How does a protein grip a surface where greasy side chains lie among carboxylates and exposed backbone? It has to cover the hydrocarbon without stranding polar groups away from water. That was the problem posed to a nanobody by a site on a thioredoxin family protein from Halobacillus. All structures and binding effects here were computed, and none was tested experimentally.

The target sequence: MSEVILYVKDNCGLCEEVKDLLSLFEVQVVLVDIESDPALLEKYMLEIPVLKIGEEELDYRKIDYFELMKRLQ

The starting nanobody: AVQLQASGGGFVQPGGSLRLSCAASGFTNDNIVMGWFRQAPGKEREFVSYIDWDKGKTYYEDSVKGRFTISRDNSKNTVYLQMNSLRAEDTATYYCAARDMGGRLRYSSAYWGQGTQVTVSS

The predicted pose of the binder on its target:
Amino acid sequence: MSEVILYVKDNCGLCEEVKDLLSLFEVQVVLVDIESDPALLEKYMLEIPVLKIGEEELDYRKIDYFELMKRLQ
Amino acid sequence: AVQLQASGGGFVQPGGSLRLSCAASGFTNDNIVMGWFRQAPGKEREFVSYIDWDKGKTYYEDSVKGRFTISRDNSKNTVYLQMNSLRAEDTATYYCAARDMGGRLRYSSAYWGQGTQVTVSS
């Protein structure tokens, strides 16, 4: 079972959409709140949701079912 | 059309103050996130400040903490940046940026204002 990191914030409909999409795959999702750390805000404020799979990061522009299927199946 | 209008820049002496405004228009929902970035000539754009829309909690880049204050007007989708104790190194074009957090992934975008110039010099 793969482990992935999802960078999110509260009140983020896009983040919820990605969580729903990830539920279609056998992965363990670690949620990271970007508002917990100024460094995360600087890096991710305009990019969330950001999904980290190993060393690769996909932002909201790239995340869809096909891209996840290529990486998680 | 979505527009971000940043204003309030100008020329000021070291130690002076300016107040920037950023008003958003053209969004089709009210779940918008807004913040400030700046870019000096020849440098990469850097984060300045962000305000959490839900709780009003504020976040600052270290070099501006204690000098800059971000605030918002919930009724207008408008944020402000009060800049006090300005220094020469604060000279930059200041940009506001926004994200629509209430849409769908394939319809979401990041938006940037045209920027407003802040020049701090004696």
């Amino acid at each position: 079972m793969s482990e992935v990191i999802l960078y999110v914030k509260d009140n983020c409909g896009l983040c919820e959409e990605v969580k729903d999409l990830l539920s279609l795959f056998e992965v363990q999702v670690v949620l990271v709140d970007i508002e917990s750390d100024p460094a995360l805000l600087e890096k991710y404020m305009l990019e969330i949701p950001v999904l980290k799979i190993g060393e690769e990061e996909l932002d909201y522009r790239k995340i869809d079912y096909f891209e996840l299927m290529k990486r998680l199946q | 059309a979505v527009q971000l209008q940043a204003s309030g820049g100008g020329f000021v002496q070291p130690g002076g103050s300016l107040r920037l405004s950023c008003a958003a228009s053209g969004f089709t929902n009210d779940n918008i996130v807004m913040g400030w970035f700046r870019q000096a000539p020849g440098k990469e754009r850097e984060f300045v400040s962000y305000i959490d829309w839900d709780k009003g909690k504020t976040y600052y880049e270290d070099s501006v903490k204690g000098r800059f204050t971000i605030s918002r007007d919930n009724s207008k989708n408008t944020v402000y940046l009060q800049m006090n104790s300005l220094r020469a190194e604060d000279t930059a074009t200041y940009y506001c940026a926004a994200r629509d957090m209430g849409g769908r992934l394939r319809y979401s975008s990041a938006y940037w204002g045209q920027g407003t110039q802040v020049t701090v010099s004696s």

Numbering runs sequentially along each chain, with no antibody scheme. At the outset, the binder's CDR1 met target N11, CDR2 faced N11, E35 and L41, and CDR3 reached across L14, L46 and Y60. Framework aromatics lay against target E42, M45 and L46. This was the first working design, meaning the best so far, on which the next variant was built.

## Variant 1: R99I

We begin in CDR3, where R99I was predicted to be strongly deleterious. The arginine had hydrogen-bonded to the backbone of target L46 and I48 while resting against L46 and Y60. An isoleucine side chain cannot make such bonds, a plausible cost, although the variant could not be placed reliably on the target.

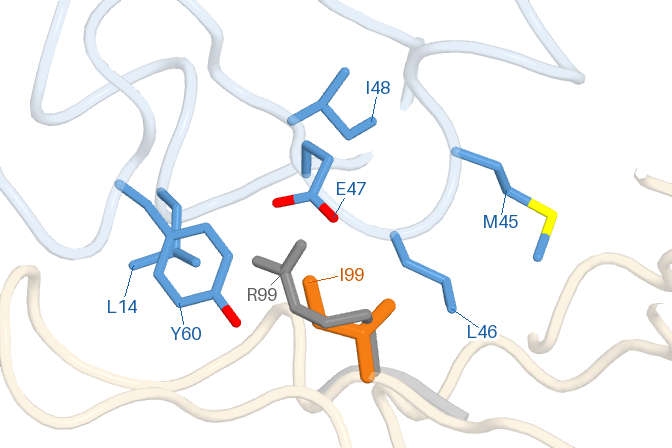
R99I, with the old side chain gray, the new one orange, and target residues including L46, I48 and Y60 blue. Dashes in these pictures mark polar contacts in a single prediction; the description keeps to bonds found in a majority of the models.

## Variant 2: R99F and G103I

With R99F and G103I in CDR3, the nanobody was expected to be a weaker binder. Phenylalanine also lacks arginine's hydrogen-bond donors, while isoleucine added bulk where glycine had grazed target L14. No dependable complex emerged, and the two effects could not be separated.

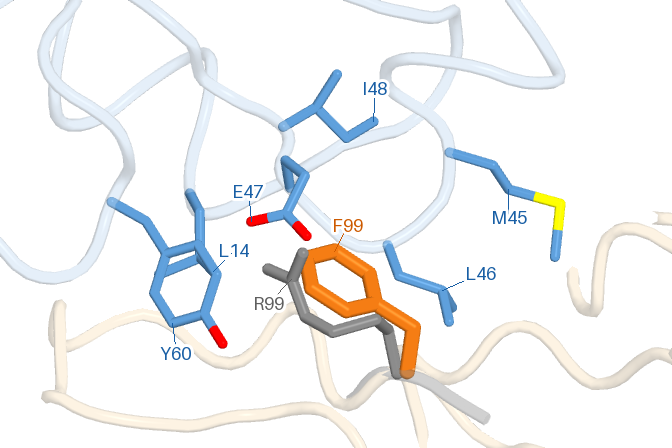
R99F beside target L46, I48 and Y60.

## Variant 3: D54N, R99G and S108Y

Combining D54N in CDR2 with R99G and S108Y in CDR3 was predicted to be beneficial. Position 54 lost its hydrogen bond to target N11, and G99 surrendered nearly all of arginine's contacts. But look at position 108: serine had touched target Y60, whereas tyrosine spanned L14, L46 and Y60 and hydrogen-bonded to the L46 backbone.

Perhaps glycine made room for tyrosine to take over arginine's job, though no mutation was isolated. Elsewhere, binder V33 and K55 gained contacts with target K9 and D10, and binder A110 lost its backbone bond to Y60. All three mutations entered the working design.

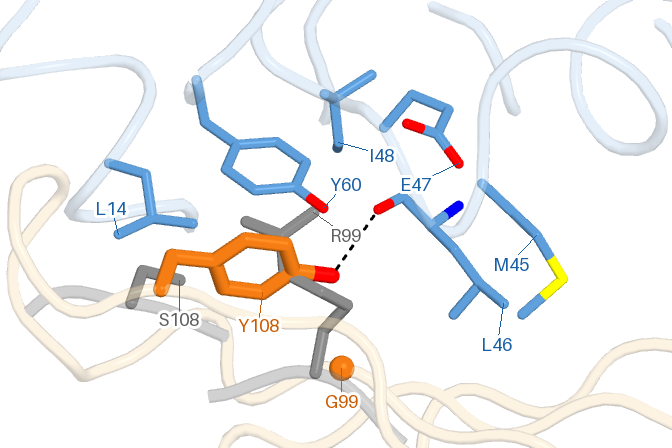
R99G and S108Y among target L14, L46, I48 and Y60.

## Variant 4: D52E and G103N

D52E in CDR2, paired with G103N in CDR3, was predicted to be deleterious. The longer acid kept the salt bridge to target K9 and added a hydrogen bond to N11, but remained near negatively charged E35. N103 only skimmed target L14. Meanwhile, binder K55 lost its salt bridge to target D10, and binder Y59 its bond to the E35 backbone, losses that may have outweighed the gains.

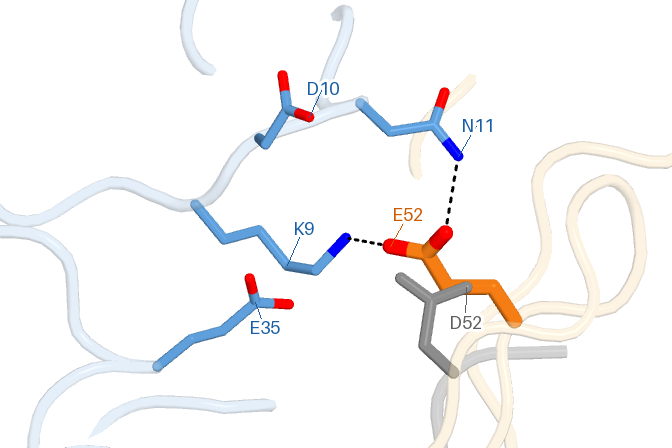
D52E near target K9, D10, N11 and E35.

## Variant 5: Y108W

Enlarging the CDR3 ring with Y108W was expected to give a much weaker binder. Tyrosine had fitted against target L14, L46 and Y60 while bonding to backbone. Tryptophan is bulkier and has no hydroxyl, so it probably could not reproduce that fit, but there was no trustworthy arrangement to inspect.

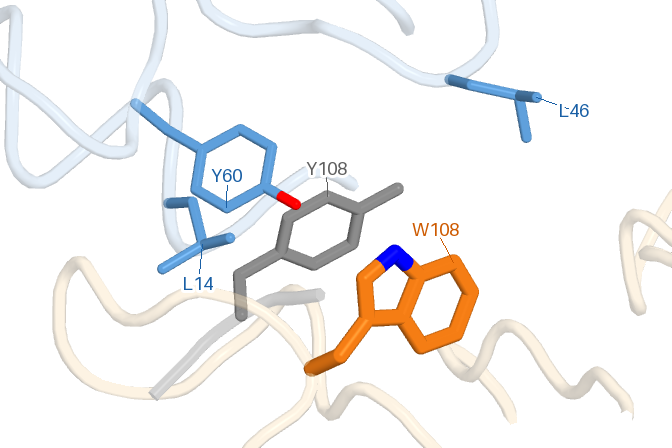
Y108W with target L14, L46 and Y60.

## Variant 6: G99A

G99A added a single methyl group to CDR3 and was predicted to be highly deleterious. Glycine had scarcely reached target L46, and the alanine variant's position on the target was uncertain. Why would a methyl matter where arginine once fitted? With Y108 now present, the loop may have needed glycine's small size or backbone freedom.

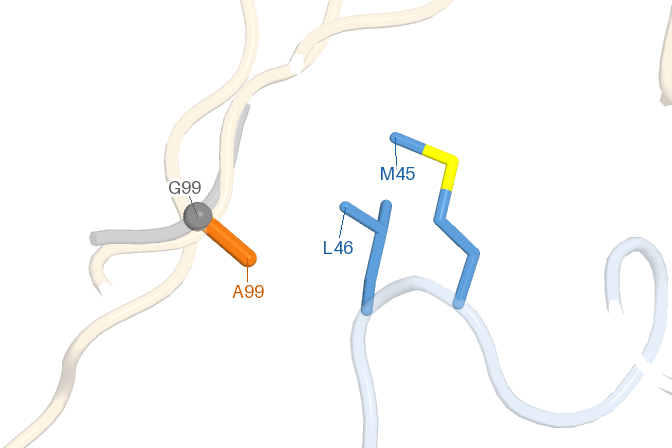
G99A next to target M45 and L46.

## Variant 7: Y50F and N54Y

The CDR2 pair Y50F and N54Y was expected to weaken binding. F50 still lay against target L41 and M45 and now reached L46, but without a hydroxyl it lost the hydrogen bond to E35. Y54 settled against target N11, and binder M101 lost contact with K9. The missing hydrogen bond was a reasonable suspect, though Y50F was never tried alone.

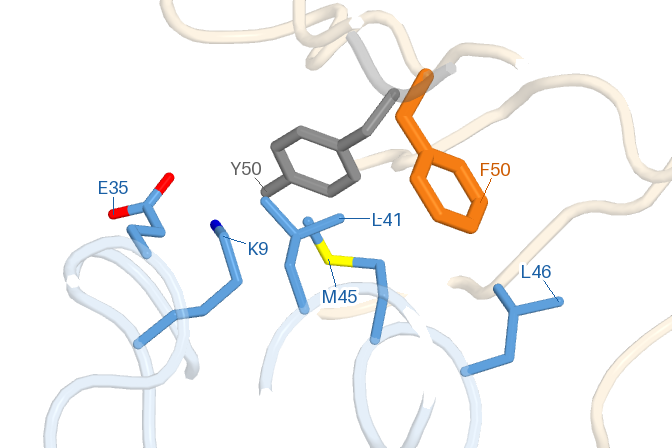
Y50F facing target E35, L41, M45 and L46.

## Variant 8: K57T and Y59R

Staying in CDR2, the variant carrying K57T and Y59R was expected to be a stronger binder. Position 57 hardly touched target E35 in either form. R59 preserved tyrosine's bond to the E35 backbone and its contact with L41, while binder F47 gained packing against target P38 and a backbone hydrogen bond to E42. Moving a positive charge to position 59 may have suited this acidic neighborhood. Both mutations were carried forward.

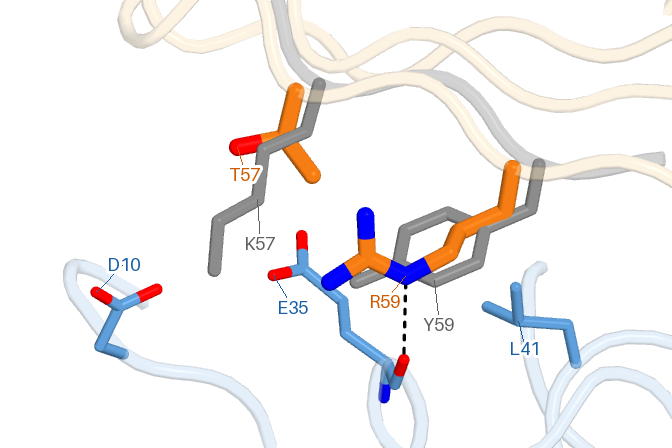
Y59R and K57T near target D10, E35 and L41.

## Variant 9: R59Y and Y108A

Reversing one CDR2 mutation with R59Y, alongside Y108A in CDR3, was predicted to be deleterious. Y59 held the bond to the target's E35 backbone and lay against E35, P38 and L41. A108 still touched target L14 and Y60 but lost both packing and hydrogen bonding to L46. Binder F47 also lost its bond to E42, so either region could have contributed.

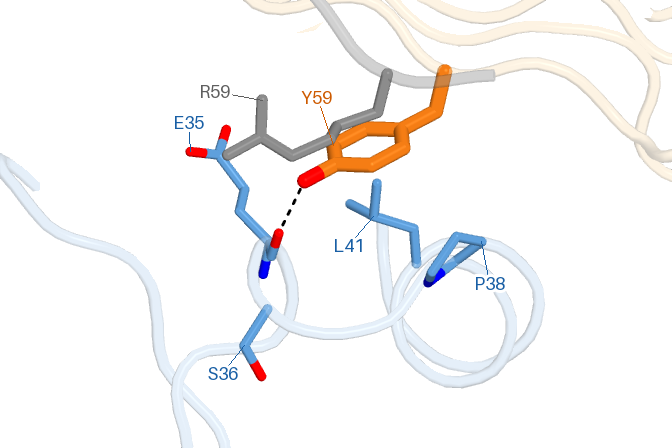
R59Y beside target E35, P38 and L41.

## Variant 10: R104S

R104S, in CDR3, was predicted to be roughly neutral. Arginine had formed a salt bridge with target E17, whereas serine merely brushed L14 and E17. That ion pair apparently added little, perhaps because water competes well for such charges. The working design kept R104.

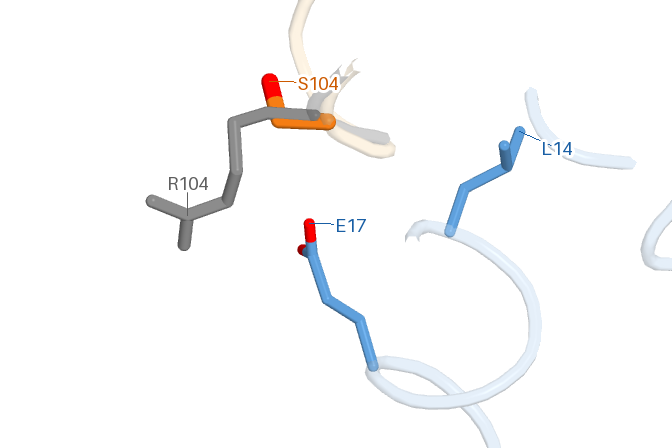
R104S with target L14 and E17.

## Variant 11: Y108M

A weaker binder was expected from Y108M alone. Methionine made only glancing contact with target Y60, giving up tyrosine's packing on L14 and L46 and its backbone hydrogen bond. Binder L105 also lost its bond to target E17. Hydrophobicity alone seemed insufficient to replace a rigid ring with a polar tip.

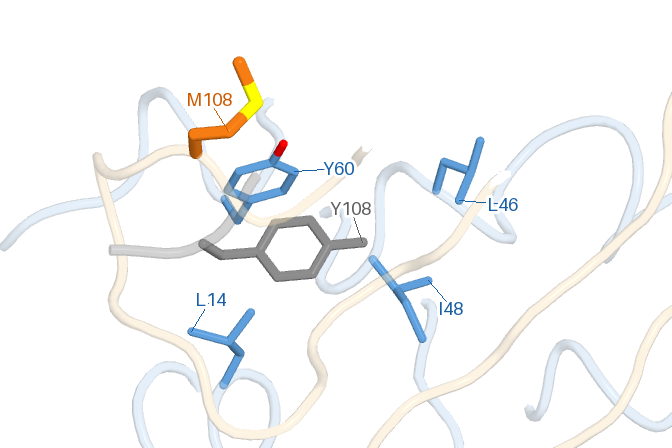
Y108M among target L14, L46, I48 and Y60.

## Variant 12: G103V

The CDR3 mutation G103V was predicted to be beneficial. Like glycine, valine only grazed target G13 and L14, so its direct contacts did not explain the result. It may have restricted the loop's motion, and elsewhere binder N31 gained a hydrogen bond to target N11. V103 joined the working design.

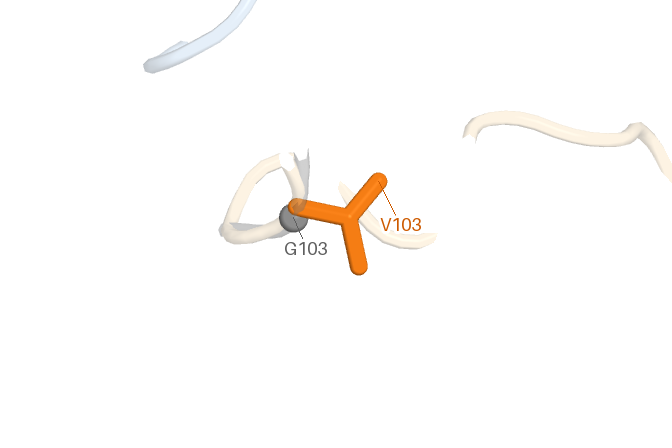
G103V, with no target residue close enough to be drawn.

## Variant 13: N31T, R104Y and Y108S

Together, N31T in CDR1 and R104Y and Y108S in CDR3 were predicted to be severely deleterious. N31 had hydrogen-bonded to target N11, and Y108 had joined L14, L46 and Y60, while R104 by now had little contact. Disturbing two anchors at once may explain why no reliable binding geometry was found.

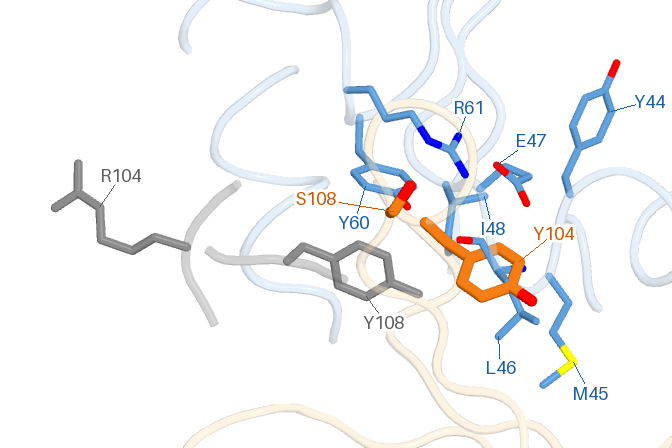
Y108S and R104Y, laid onto the earlier design's pose, near target L46, I48, Y60 and R61.

## Variant 14: L105N, Y108W and A110L

The CDR3 triple L105N, Y108W and A110L was expected to be a far weaker binder. A polar amide replaced the leucine that had covered target L14, V18, P49 and Y60, and two residues touching L46 grew larger. The new contacts could not be established. Recall that Y108W alone had fared very poorly, so this said little about the other two mutations.

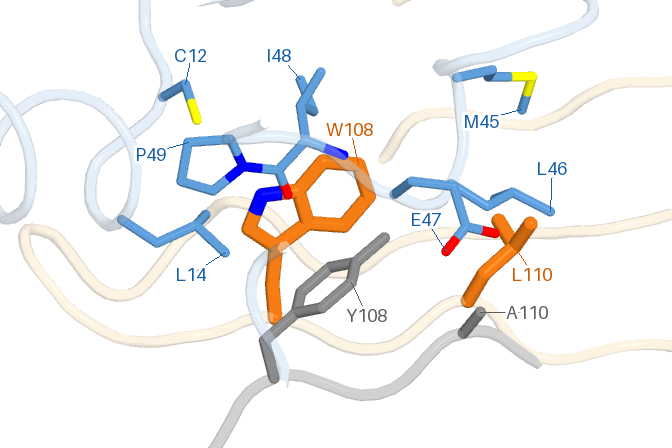
Y108W and A110L, laid onto the earlier design's pose, near target L14, M45, L46 and I48.

## Variant 15: N31Y

In CDR1, N31Y was predicted to be strongly deleterious. Asparagine had hydrogen-bonded to both the backbone and side chain of target N11. Tyrosine spread across N11, C12 and G13 but made neither bond, and binder L105 lost its backbone bond to E17. Broader contact apparently could not replace well-aligned hydrogen bonds.

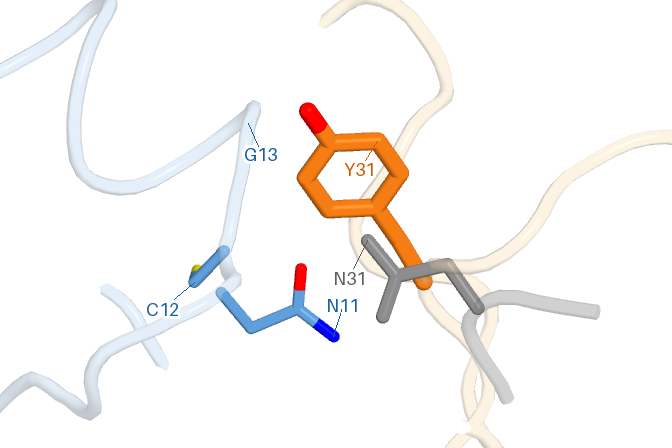
N31Y against target N11, C12 and G13.

## Variant 16: R59Y and Y108A

R59Y and Y108A returned, now with V103 present, and were again predicted to be deleterious. Y59 maintained the bond to the target's E35 backbone, but A108 let go of L46, and binder N31 lost a bond to N11. A recovered backbone bond from binder A110 to target Y60 seemingly did not compensate.

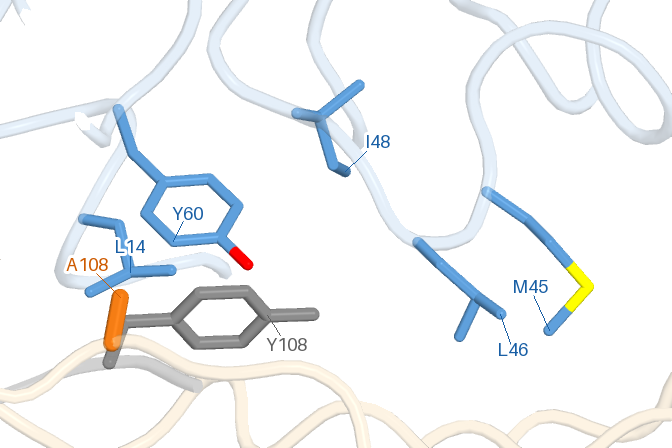
Y108A beside target L14, L46 and Y60.

## What the predictions favored

The best design overall was variant 12, carrying D54N, K57T, Y59R, R99G, G103V and S108Y. It was expected to be a much stronger binder than the starting nanobody, and its interface was modeled with confidence.

The final sequence: AVQLQASGGGFVQPGGSLRLSCAASGFTNDNIVMGWFRQAPGKEREFVSYIDWNKGTTRYEDSVKGRFTISRDNSKNTVYLQMNSLRAEDTATYYCAAGDMGVRLRYYSAYWGQGTQVTVSS

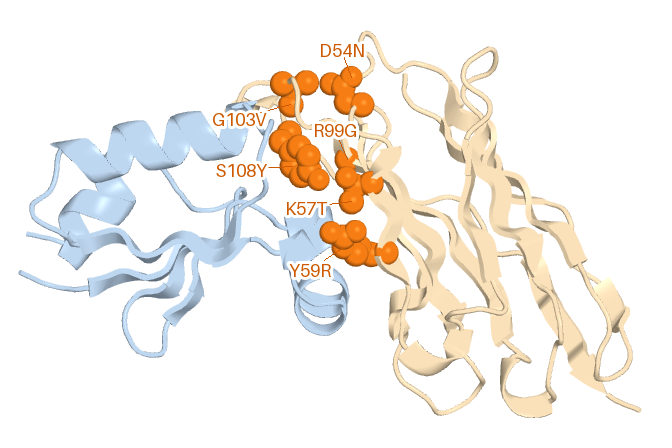
The whole final complex, with the target pale blue, the binder pale orange, and side chains that differ from the start as orange spheres.

So what did this target want? Over its L14, L46 and Y60 patch, the predictions favored a tyrosine at binder position 108, able to pack and hydrogen-bond at once, paired with glycine at 99. Binder M101, L105 and the framework aromatics F37, F47 and W112 supplied the surrounding hydrophobic cover, though none was varied alone. Valine was preferred to glycine at 103, while the charge at 104 seemed dispensable.

At the polar edge, the predictions favored a small amide at binder position 31 for target N11. The best model also used binder Y50 and R59 to hydrogen-bond to E35, with binder D52 and K55 pairing against target K9 and D10.

The predictions argued against enlarging G99 in the presence of Y108, replacing that tyrosine with a bulkier or more flexible side chain, and trading the hydrogen bonds of N31 for an aromatic ring. On the less direct evidence of combined mutations, they also discouraged shrinking Y108, lengthening D52 and removing the hydroxyl of Y50.